# Tuning a nanobody against a PINc nucleotide binding protein

The target is nucleotide binding protein PINc from Methanolacinia petrolearia, possibly just one domain of it.

Target sequence: MKRKIVTDSTFFFTDLPLDGDLIVPSAVFEELKDLNSKMRFEKYRESGLIVTGPDRKSVEEVKKAATKSGDISVLSATDIDVAALAYETGAAVATDDFALSNTAQHMGIEVIPLQQRAAKKKKWRYRCTGCGRYYSEPGICEVCGLEIKRKVK

Starting nanobody (VHH): QVQLVETGGGLVQAGGSLRLSCAASGNIFSIPIMGWFRQAPGKQRELVAAINRGGITDYADSVKGRFTISRDNTKGSVYLQMNSLKPEDTAVYYCAALVRLRGGELVMYWGRGTQVTVSS

Backbone model:
Amino acid sequence: MKRKIVTDSTFFFTDLPLDGDLIVPSAVFEELKDLNSKMRFEKYRESGLIVTGPDRKSVEEVKKAATKSGDISVLSATDIDVAALAYETGAAVATDDFALSNTAQHMGIEVIPLQQRAAKKKKWRYRCTGCGRYYSEPGICEVCGLEIKRKVK
Amino acid sequence: QVQLVETGGGLVQAGGSLRLSCAASGNIFSIPIMGWFRQAPGKQRELVAAINRGGITDYADSVKGRFTISRDNTKGSVYLQMNSLKPEDTAVYYCAALVRLRGGELVMYWGRGTQVTVSS
């Protein structure tokens, strides 16, 4: 019987394994922006990765704990969902995020470090010159193959 | 269904080069992402490189500057040019493709793998 581990999007930035049954919040796939992370996510789905969302009660308990620990203002909605899933399932949390780690520990949840990695964040400021799809960075449109340029204001 | 067929593996001395090829066939609507994974004995299968339809690439840190991924969208083929090979590159290399089927479902397919052995 393997232990349950809830992790966030940063797990998929490398191939470093976790020994356990993996669970992630539903929003994690949408946060993966690079091709390697998307491919790793799909590899894990074939291997039994569970993608789900937490109960509202569990989310409320995390928010209470994060308010008490002083981390509420710096946790993302996905971070709250990670902690909430771990709380309701009895799973550990795998993360390098300090605020999530601190909140989880405040709730008695075991924290497993992933290894320090910079996470990259972004916004829709770019548009394909062919089909008009929006992207977070310049490049070649993955659908039509034409250039993605900054949207002129 | 969908089948991926790899070629190009083999034995090579350190510092040498190999070129891997993989072709996808079957009931395919599109292939948003193609890539290469590798697995050495006793280790987890790890991502080597990926490429989307538009030619945007992503590489594992361990192969950047030495390996080049490319694809031919018309043929549904992906290639991996491996230069400056090291003994640490020894592994079974698997072609992988994230394929959109005609029903809209997105499914990952794997090749059978090809052995790459780099001797000192």
């Amino acid at each position: 019987m393997k232990r349950k581990i809830v992790t966030d999007s940063t797990f998929f930035f490398t191939d470093l394994p976790l020994d356990g049954d993996l669970i992630v919040p539903s929003a994690v796939f949408e946060e993966l922006k690079d091709l390697n992370s998307k491919m790793r996510f799909e590899k894990y789905r074939e291997s039994g990765l569970i993608v789900t969302g937490p109960d509202r009660k569990s989310v409320e308990e995390v928010k209470k704990a994060a308010t008490k620990s002083g981390d509420i203002s710096v946790l993302s909605a996905t971070d709250i969902d990670v902690a909430a899933l771990a709380y309701e399932t009895g799973a550990a949390v795998a993360t390098d995020d300090f605020a999530l780690s601190n909140t989880a520990q405040h709730m008695g949840i075991e924290v497993i470090p992933l290894q320090q990695r910079a996470a990259k964040k972004k916004k829709w400021r770019y548009r394909c010159t062919g089909c008009g799809r929006y992207y977070s960075e310049p490049g070649i449109c993955e659908v039509c193959g034409l250039e993605i340029k900054r949207k002129v204001k | 269904q969908v089948q991926l067929v790899e070629t190009g593996g083999g034995l090579v001395q350190a510092g040498g080069s190999l070129r891997l090829s993989c072709a996808a066939s079957g009931n395919i609507f599109s292939i948003p992402i193609m890539g290469w994974f590798r697995q050495a004995p006793g280790k987890q299968r790890e991502l080597v490189a990926a490429i989307n339809r538009g030619g945007i690439t992503d590489y594992a840190d361990s192969v950047k500057g030495r390996f080049t991924i490319s694809r031919d969208n018309t043929k549904g083929s992906v290639y991996l040019q491996m230069n400056s090979l090291k003994p640490e590159d020894t592994a079974v290399y698997y072609c992988a493709a994230l394929v959109r089927l005609r029903g809209g479902e997105l499914v990952m397919y794997w090749g059978r793998g090809t052995q790459v052995t780099v001797s000192s």

The site is a largely helical stretch of the target from F29 to E46, plus loop residues D15, L16 and P17. It mixes hydrophobic side chains with charges of both signs. Nanobody numbering is sequential along the chain and follows no antibody scheme.

All structures and effects here come from computation, and none from experiment. Each variant is built on the baseline, meaning the best design so far, and compared with it. The first baseline is the starting nanobody, which has no reliably modelled position on the target.

## 1. D58Q and M108W

This variant is predicted to show weaker binding than the baseline. It removes a negative charge from CDR2 and puts a bulky aromatic in CDR3. Neither design docks convincingly, so there are no contacts to explain the drop.

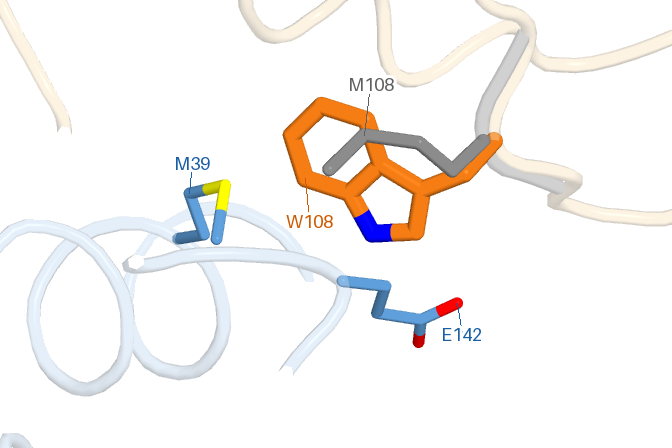
M108W near target M39 and E142, with the old binder laid onto the new pose; close-ups show the old side chain in gray, the new one in orange and target residues in blue. In every panel, a dashed line is a polar contact in that particular model; the text counts only contacts that most of the models share.

## 2. G35F and D58S

With G35F and D58S, the nanobody's predicted hold on the target loosens. CDR1 gains a phenyl ring where it had no side chain, and CDR2 trades an acid for a small hydroxyl. The placement stays uncertain, so I can't blame either mutation.

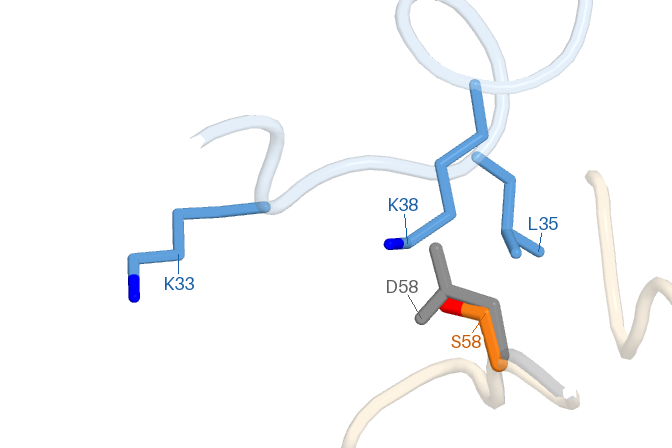
D58S near target K33, L35 and K38, with the old binder laid onto the new pose.

## 3. I33Y and A50N

The computed verdict on I33Y with A50N is a worse binder. Both mutations, in CDR1 and CDR2 respectively, make an aliphatic side chain larger and more polar. Again there is no trustworthy interface to inspect, and the starting sequence remains the baseline.

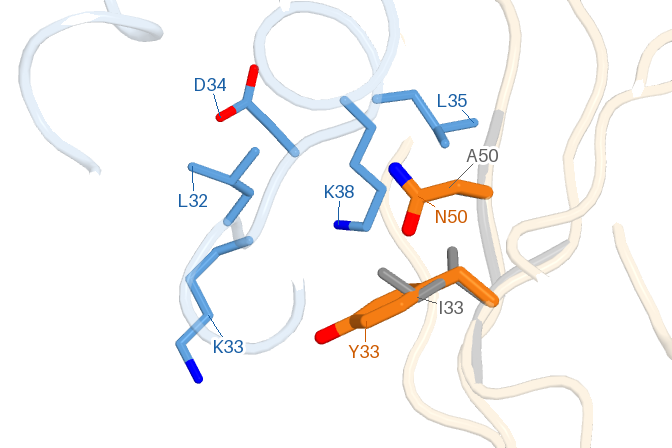
I33Y and A50N near target residues L32 to L35 and K38, with the old binder laid onto the new pose.

## 4. N52D

N52D is predicted to improve binding, and it becomes the baseline. The nanobody now settles into a credible pose, with D52 in CDR2 resting against target L35.

Swapping an amide for a carboxylate keeps the shape and adds a negative charge. Leucine offers that charge no partner, so the contact alone doesn't explain the gain. A change in CDR2 conformation or in longer-range electrostatics is possible.

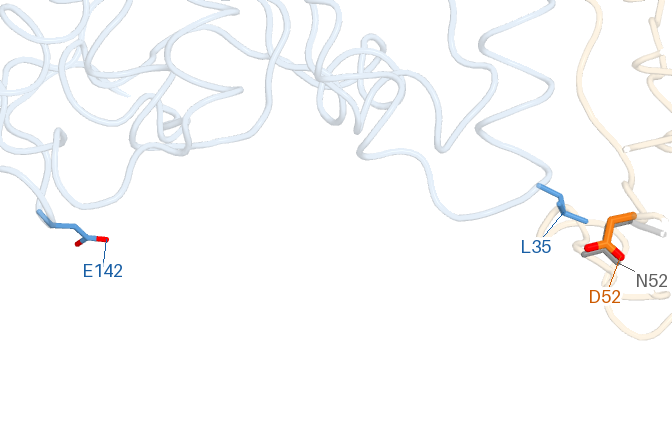
N52D with target L35 and E142.

## 5. Y59I

The Y59I variant's predicted affinity for the target increases, so the mutation is kept. This CDR2 position only grazes target N36, whether it holds tyrosine or isoleucine.

The differences lie elsewhere. The neighboring binder residue D58 gains a hydrogen bond to target N36, while framework Q44 stops packing against target P17. My reading is that the smaller residue lets CDR2 sit a little differently, and the new bond outweighs the lost contact.

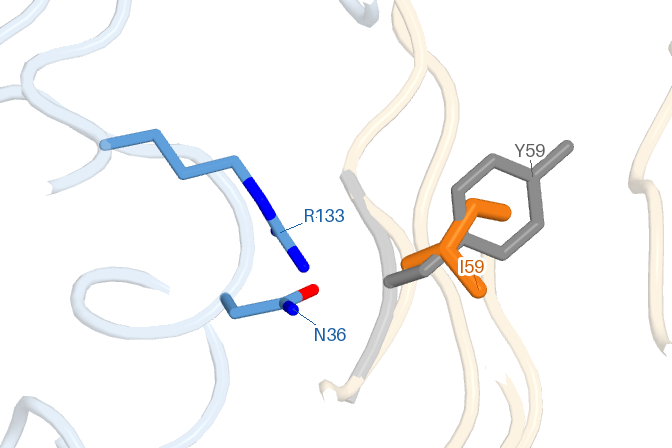
Y59I with target N36 and R133, with the old binder laid onto the new pose.

## 6. I33L and D58E

This variant is expected to show much weaker binding than the baseline, and it no longer docks reliably. In the baseline, binder I33 packs against target L35 and M39. Binder D58 lies against target L35 and N36, hydrogen bonding to both the backbone and side chain of N36.

Both mutations look conservative, but leucine moves the branch point and glutamate pushes the carboxylate one carbon farther out. Either could spoil a close fit.

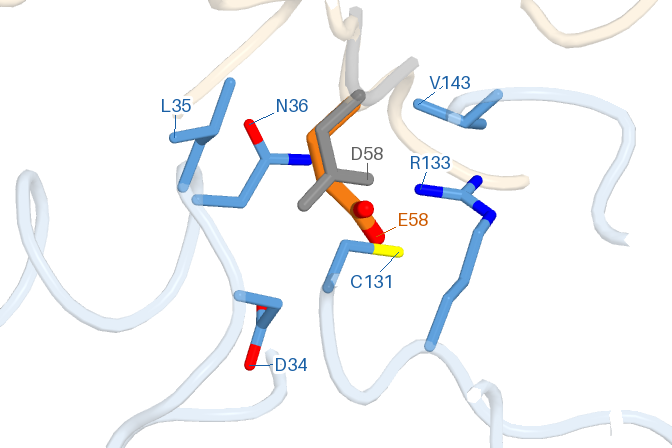
D58E near target D34, L35 and N36, with the variant laid onto the earlier design's pose.

## 7. A50V and D58S

With A50V and D58S, the modelled hold on the target loosens sharply and the pose becomes uncertain. Binder A50 already touches target L35, so valine's two extra methyl groups may not fit. Serine can hydrogen bond, but it is shorter than D58 and unlikely to reproduce both bonds to target N36. The two effects can't be separated here.

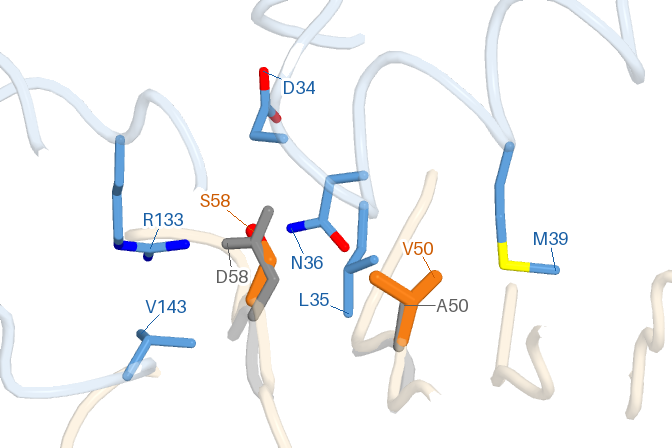
D58S and A50V near target D34, L35, N36 and M39, with the variant laid onto the earlier design's pose.

## 8. M34F and T57Y

M34F with T57Y comes out as a far worse predicted binder, with no dependable pose. In the baseline, M34 in CDR1 only brushes target M39, and T57 in CDR2 only brushes target L35.

Such light contacts don't explain so large a loss. The methionine at this position usually points into a nanobody's core, so phenylalanine might distort CDR1. Tyrosine could also crowd the interface beside binder D58.

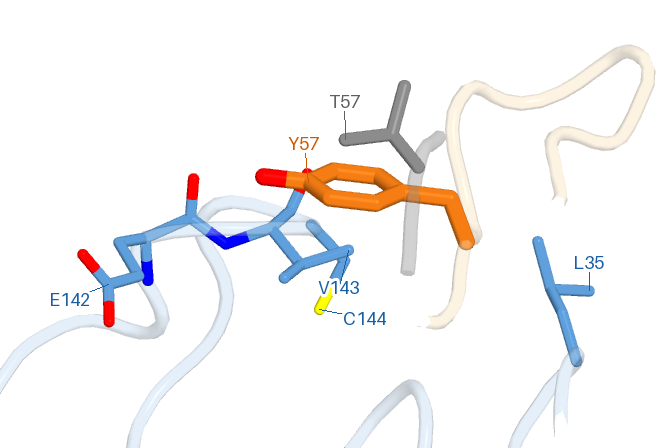
T57Y near target L35, E142, V143 and C144, with the variant laid onto the earlier design's pose.

## 9. L106R and V107A

L106R with V107A is predicted to improve binding, and both CDR3 mutations join the baseline. The old L106 hardly reaches target F29 and E42. Arginine packs against both and forms a salt bridge with E42, though it also comes close to the like charge of target R45.

Arginine suits this spot because its long stem can lie along an aromatic ring while its tip pairs with an acid. Binder position 107 makes no lasting contact as valine or alanine. That makes R106 the likelier source of the gain, although it isn't tested alone.

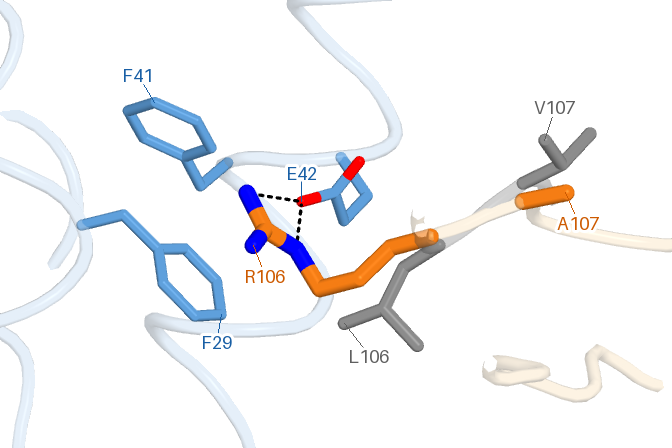
L106R and V107A with target F29, F41 and E42.

## 10. P32E and I56E

This variant's computed affinity for the target increases, and both glutamates are carried forward. Position 32 in CDR1 has no persistent target contact before or after, and position 56 in CDR2 just skims target L35 either way.

Elsewhere, binder Q44 loses a hydrogen bond to target Y44, and binder R106 is no longer close to target R45. Relief of that repulsion may help, but the mutated residues' own contacts don't account for the improvement.

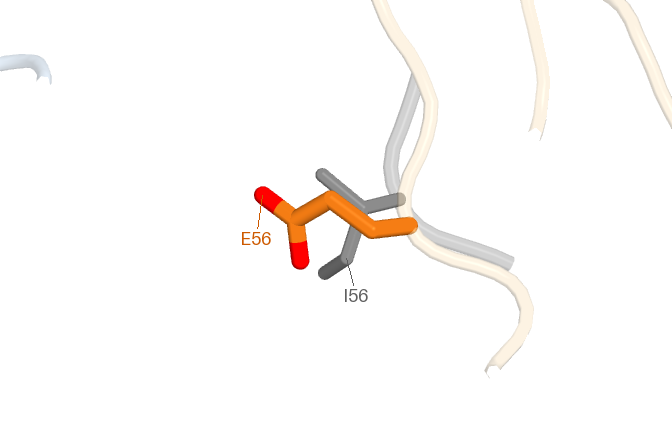
I56E, with no target residue close enough to be drawn.

## 11. I33W and D58M

This variant is predicted to show far weaker binding than the baseline, and its placement becomes unreliable. Binder I33 now nestles against target L35, K38 and M39, where tryptophan may simply be too big.

Binder D58 now hydrogen bonds to the target backbone at both L35 and N36, as well as to the N36 side chain. Methionine could keep some packing but is a poor substitute in those bonds.

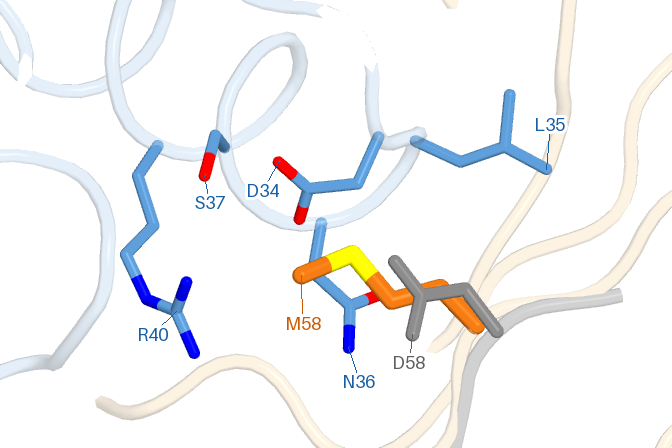
D58M near target residues D34 to S37 and R40, with the variant laid onto the earlier design's pose.

## 12. D58K and R106M

With D58K and R106M, the predicted hold loosens drastically and no convincing pose remains. Binder D58 sits near target D34, so a positive charge looks attractive on paper. However, lysine can't accept hydrogen bonds as a carboxylate does. Methionine at 106 also gives up the salt bridge to target E42, so two polar attachments are disturbed at once.

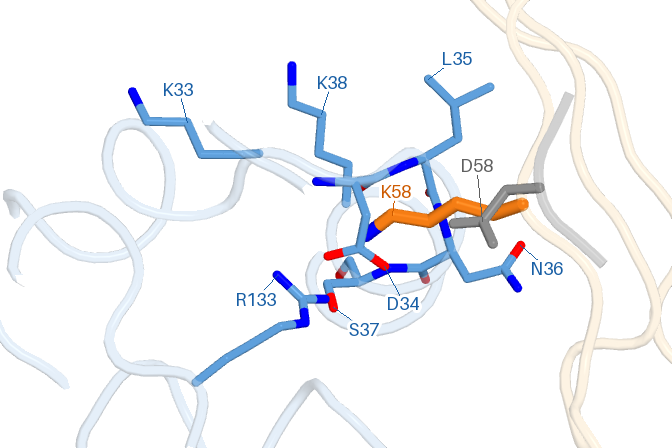
D58K near target residues K33 to K38, with the variant laid onto the earlier design's pose.

## 13. G35N

The computed verdict on G35N is a far worse binder that fails to dock consistently. This is a single mutation, so the attribution is clear. Binder G35 makes only marginal contact with target M39, and its value may be the room it leaves. Asparagine would put a polar amide beside that methionine, and could also disturb the nanobody's own packing.

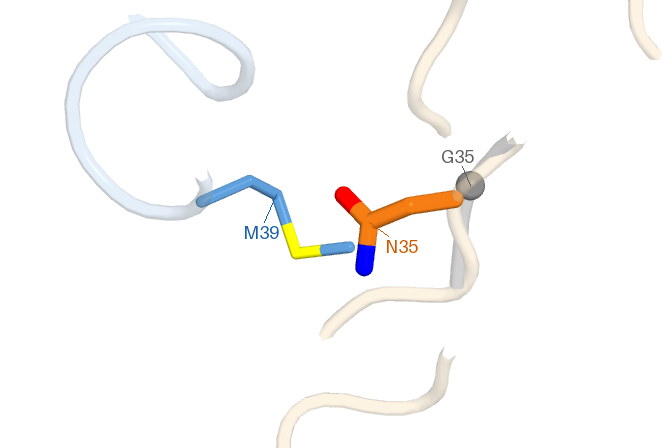
G35N near target M39, with the variant laid onto the earlier design's pose.

## 14. R106E

R106E is predicted to impair binding, although the nanobody stays docked. Arginine's packing on target F29 and E42 shrinks to a glancing touch, and the salt bridge disappears.

Glutamate is shorter and carries the same charge as E42. Like the original leucine, it hardly engages either target residue, which suggests this position benefits from both reach and positive charge.

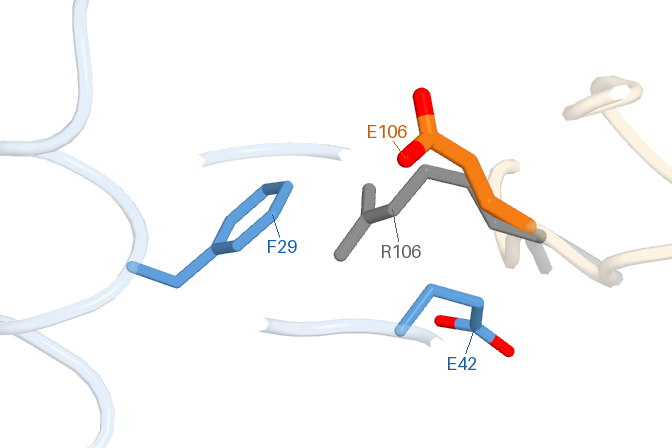
R106E with target F29 and E42, with the old binder laid onto the new pose.

## 15. R100L

The R100L variant's predicted affinity is roughly maintained, and the baseline keeps its arginine. Neither residue at this CDR3 position makes sustained contact with the target. That plausibly explains why removing a charge matters so little here compared with reversing one at 106.

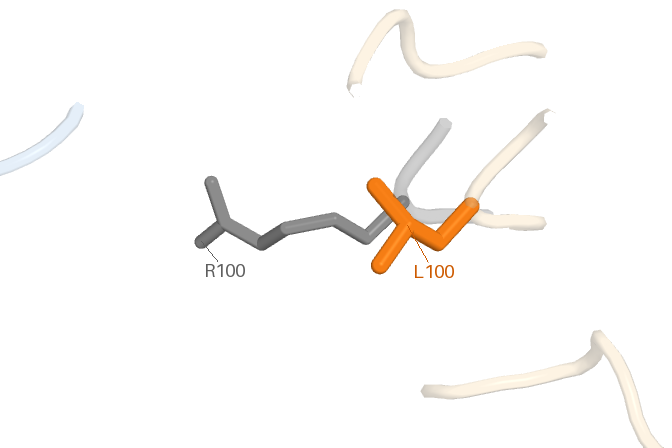
R100L, with no target residue close enough to be drawn.

## 16. D58L and M108Y

This variant is expected to show much weaker binding than the baseline, with no reliable pose. Leucine is shaped much like aspartate, but its side chain can make none of D58's hydrogen bonds to target L35 and N36. Binder M108 packs against target M39, E42 and K43, and a rigid tyrosine ring may fit there less well than flexible methionine. Either mutation could be responsible.

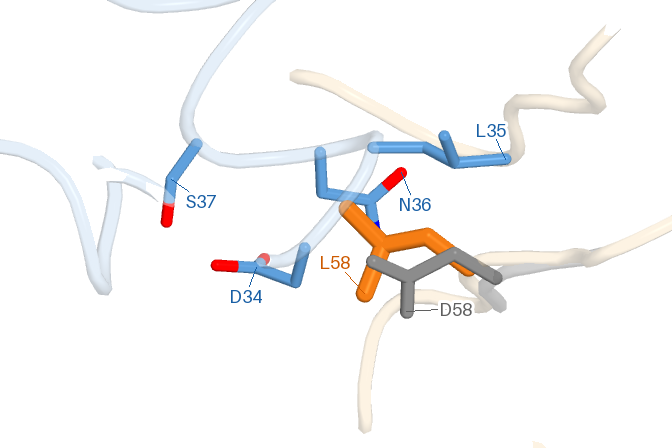
D58L near target D34, L35, N36 and S37, with the variant laid onto the earlier design's pose.

## What this target wants from a binder

The best design is variant 10, which carries P32E, N52D, I56E, Y59I, L106R and V107A. It has a confidently modelled interface and is predicted to bind far better than the start.

Final sequence: QVQLVETGGGLVQAGGSLRLSCAASGNIFSIEIMGWFRQAPGKQRELVAAIDRGGETDIADSVKGRFTISRDNTKGSVYLQMNSLKPEDTAVYYCAALVRLRGGERAMYWGRGTQVTVSS

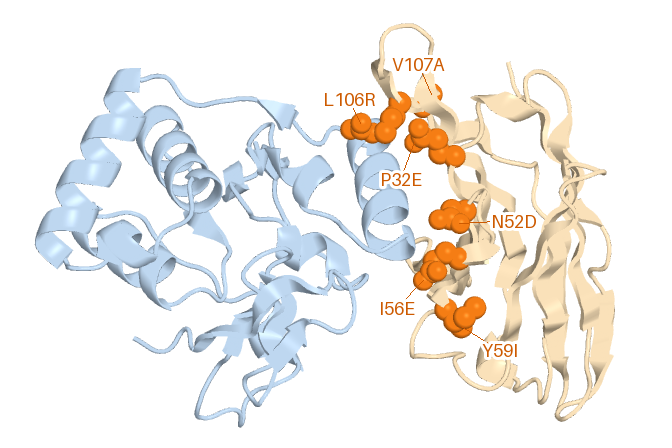
The final complex, with the target in pale blue, the binder in pale orange and side chains that differ from the start as orange spheres.

The predictions favor a close, mostly nonpolar fit around target L35 and M39. Binder I33, A50 and D52 cover L35, while I33, F37, L47, L98 and M108 surround M39. Keep glycine at binder position 35, and be wary of adding bulk at 33, 50 or 108, though those three were only changed in pairs with other mutations.

They also favor two polar attachments. One is a short hydrogen bond acceptor, binder D58, at target L35 and N36, despite the nearby like charge of target D34. Every variant replacing it fares worse, but each carries a second mutation. The other is a long, positive side chain, binder R106, against target F29 and E42. Avoid an acid there.

The framework contributes too, although these positions were never varied. Binder Q44 and L47 hydrogen bond to target D15, the backbone of binder R45 to target K43, and binder W110 to target E46.

Finally, the predictions favor retaining D52, I59 and the E32/E56 pair, even though their direct contacts say little about why. Binder position 100, which stays clear of the target, tolerates either arginine or leucine.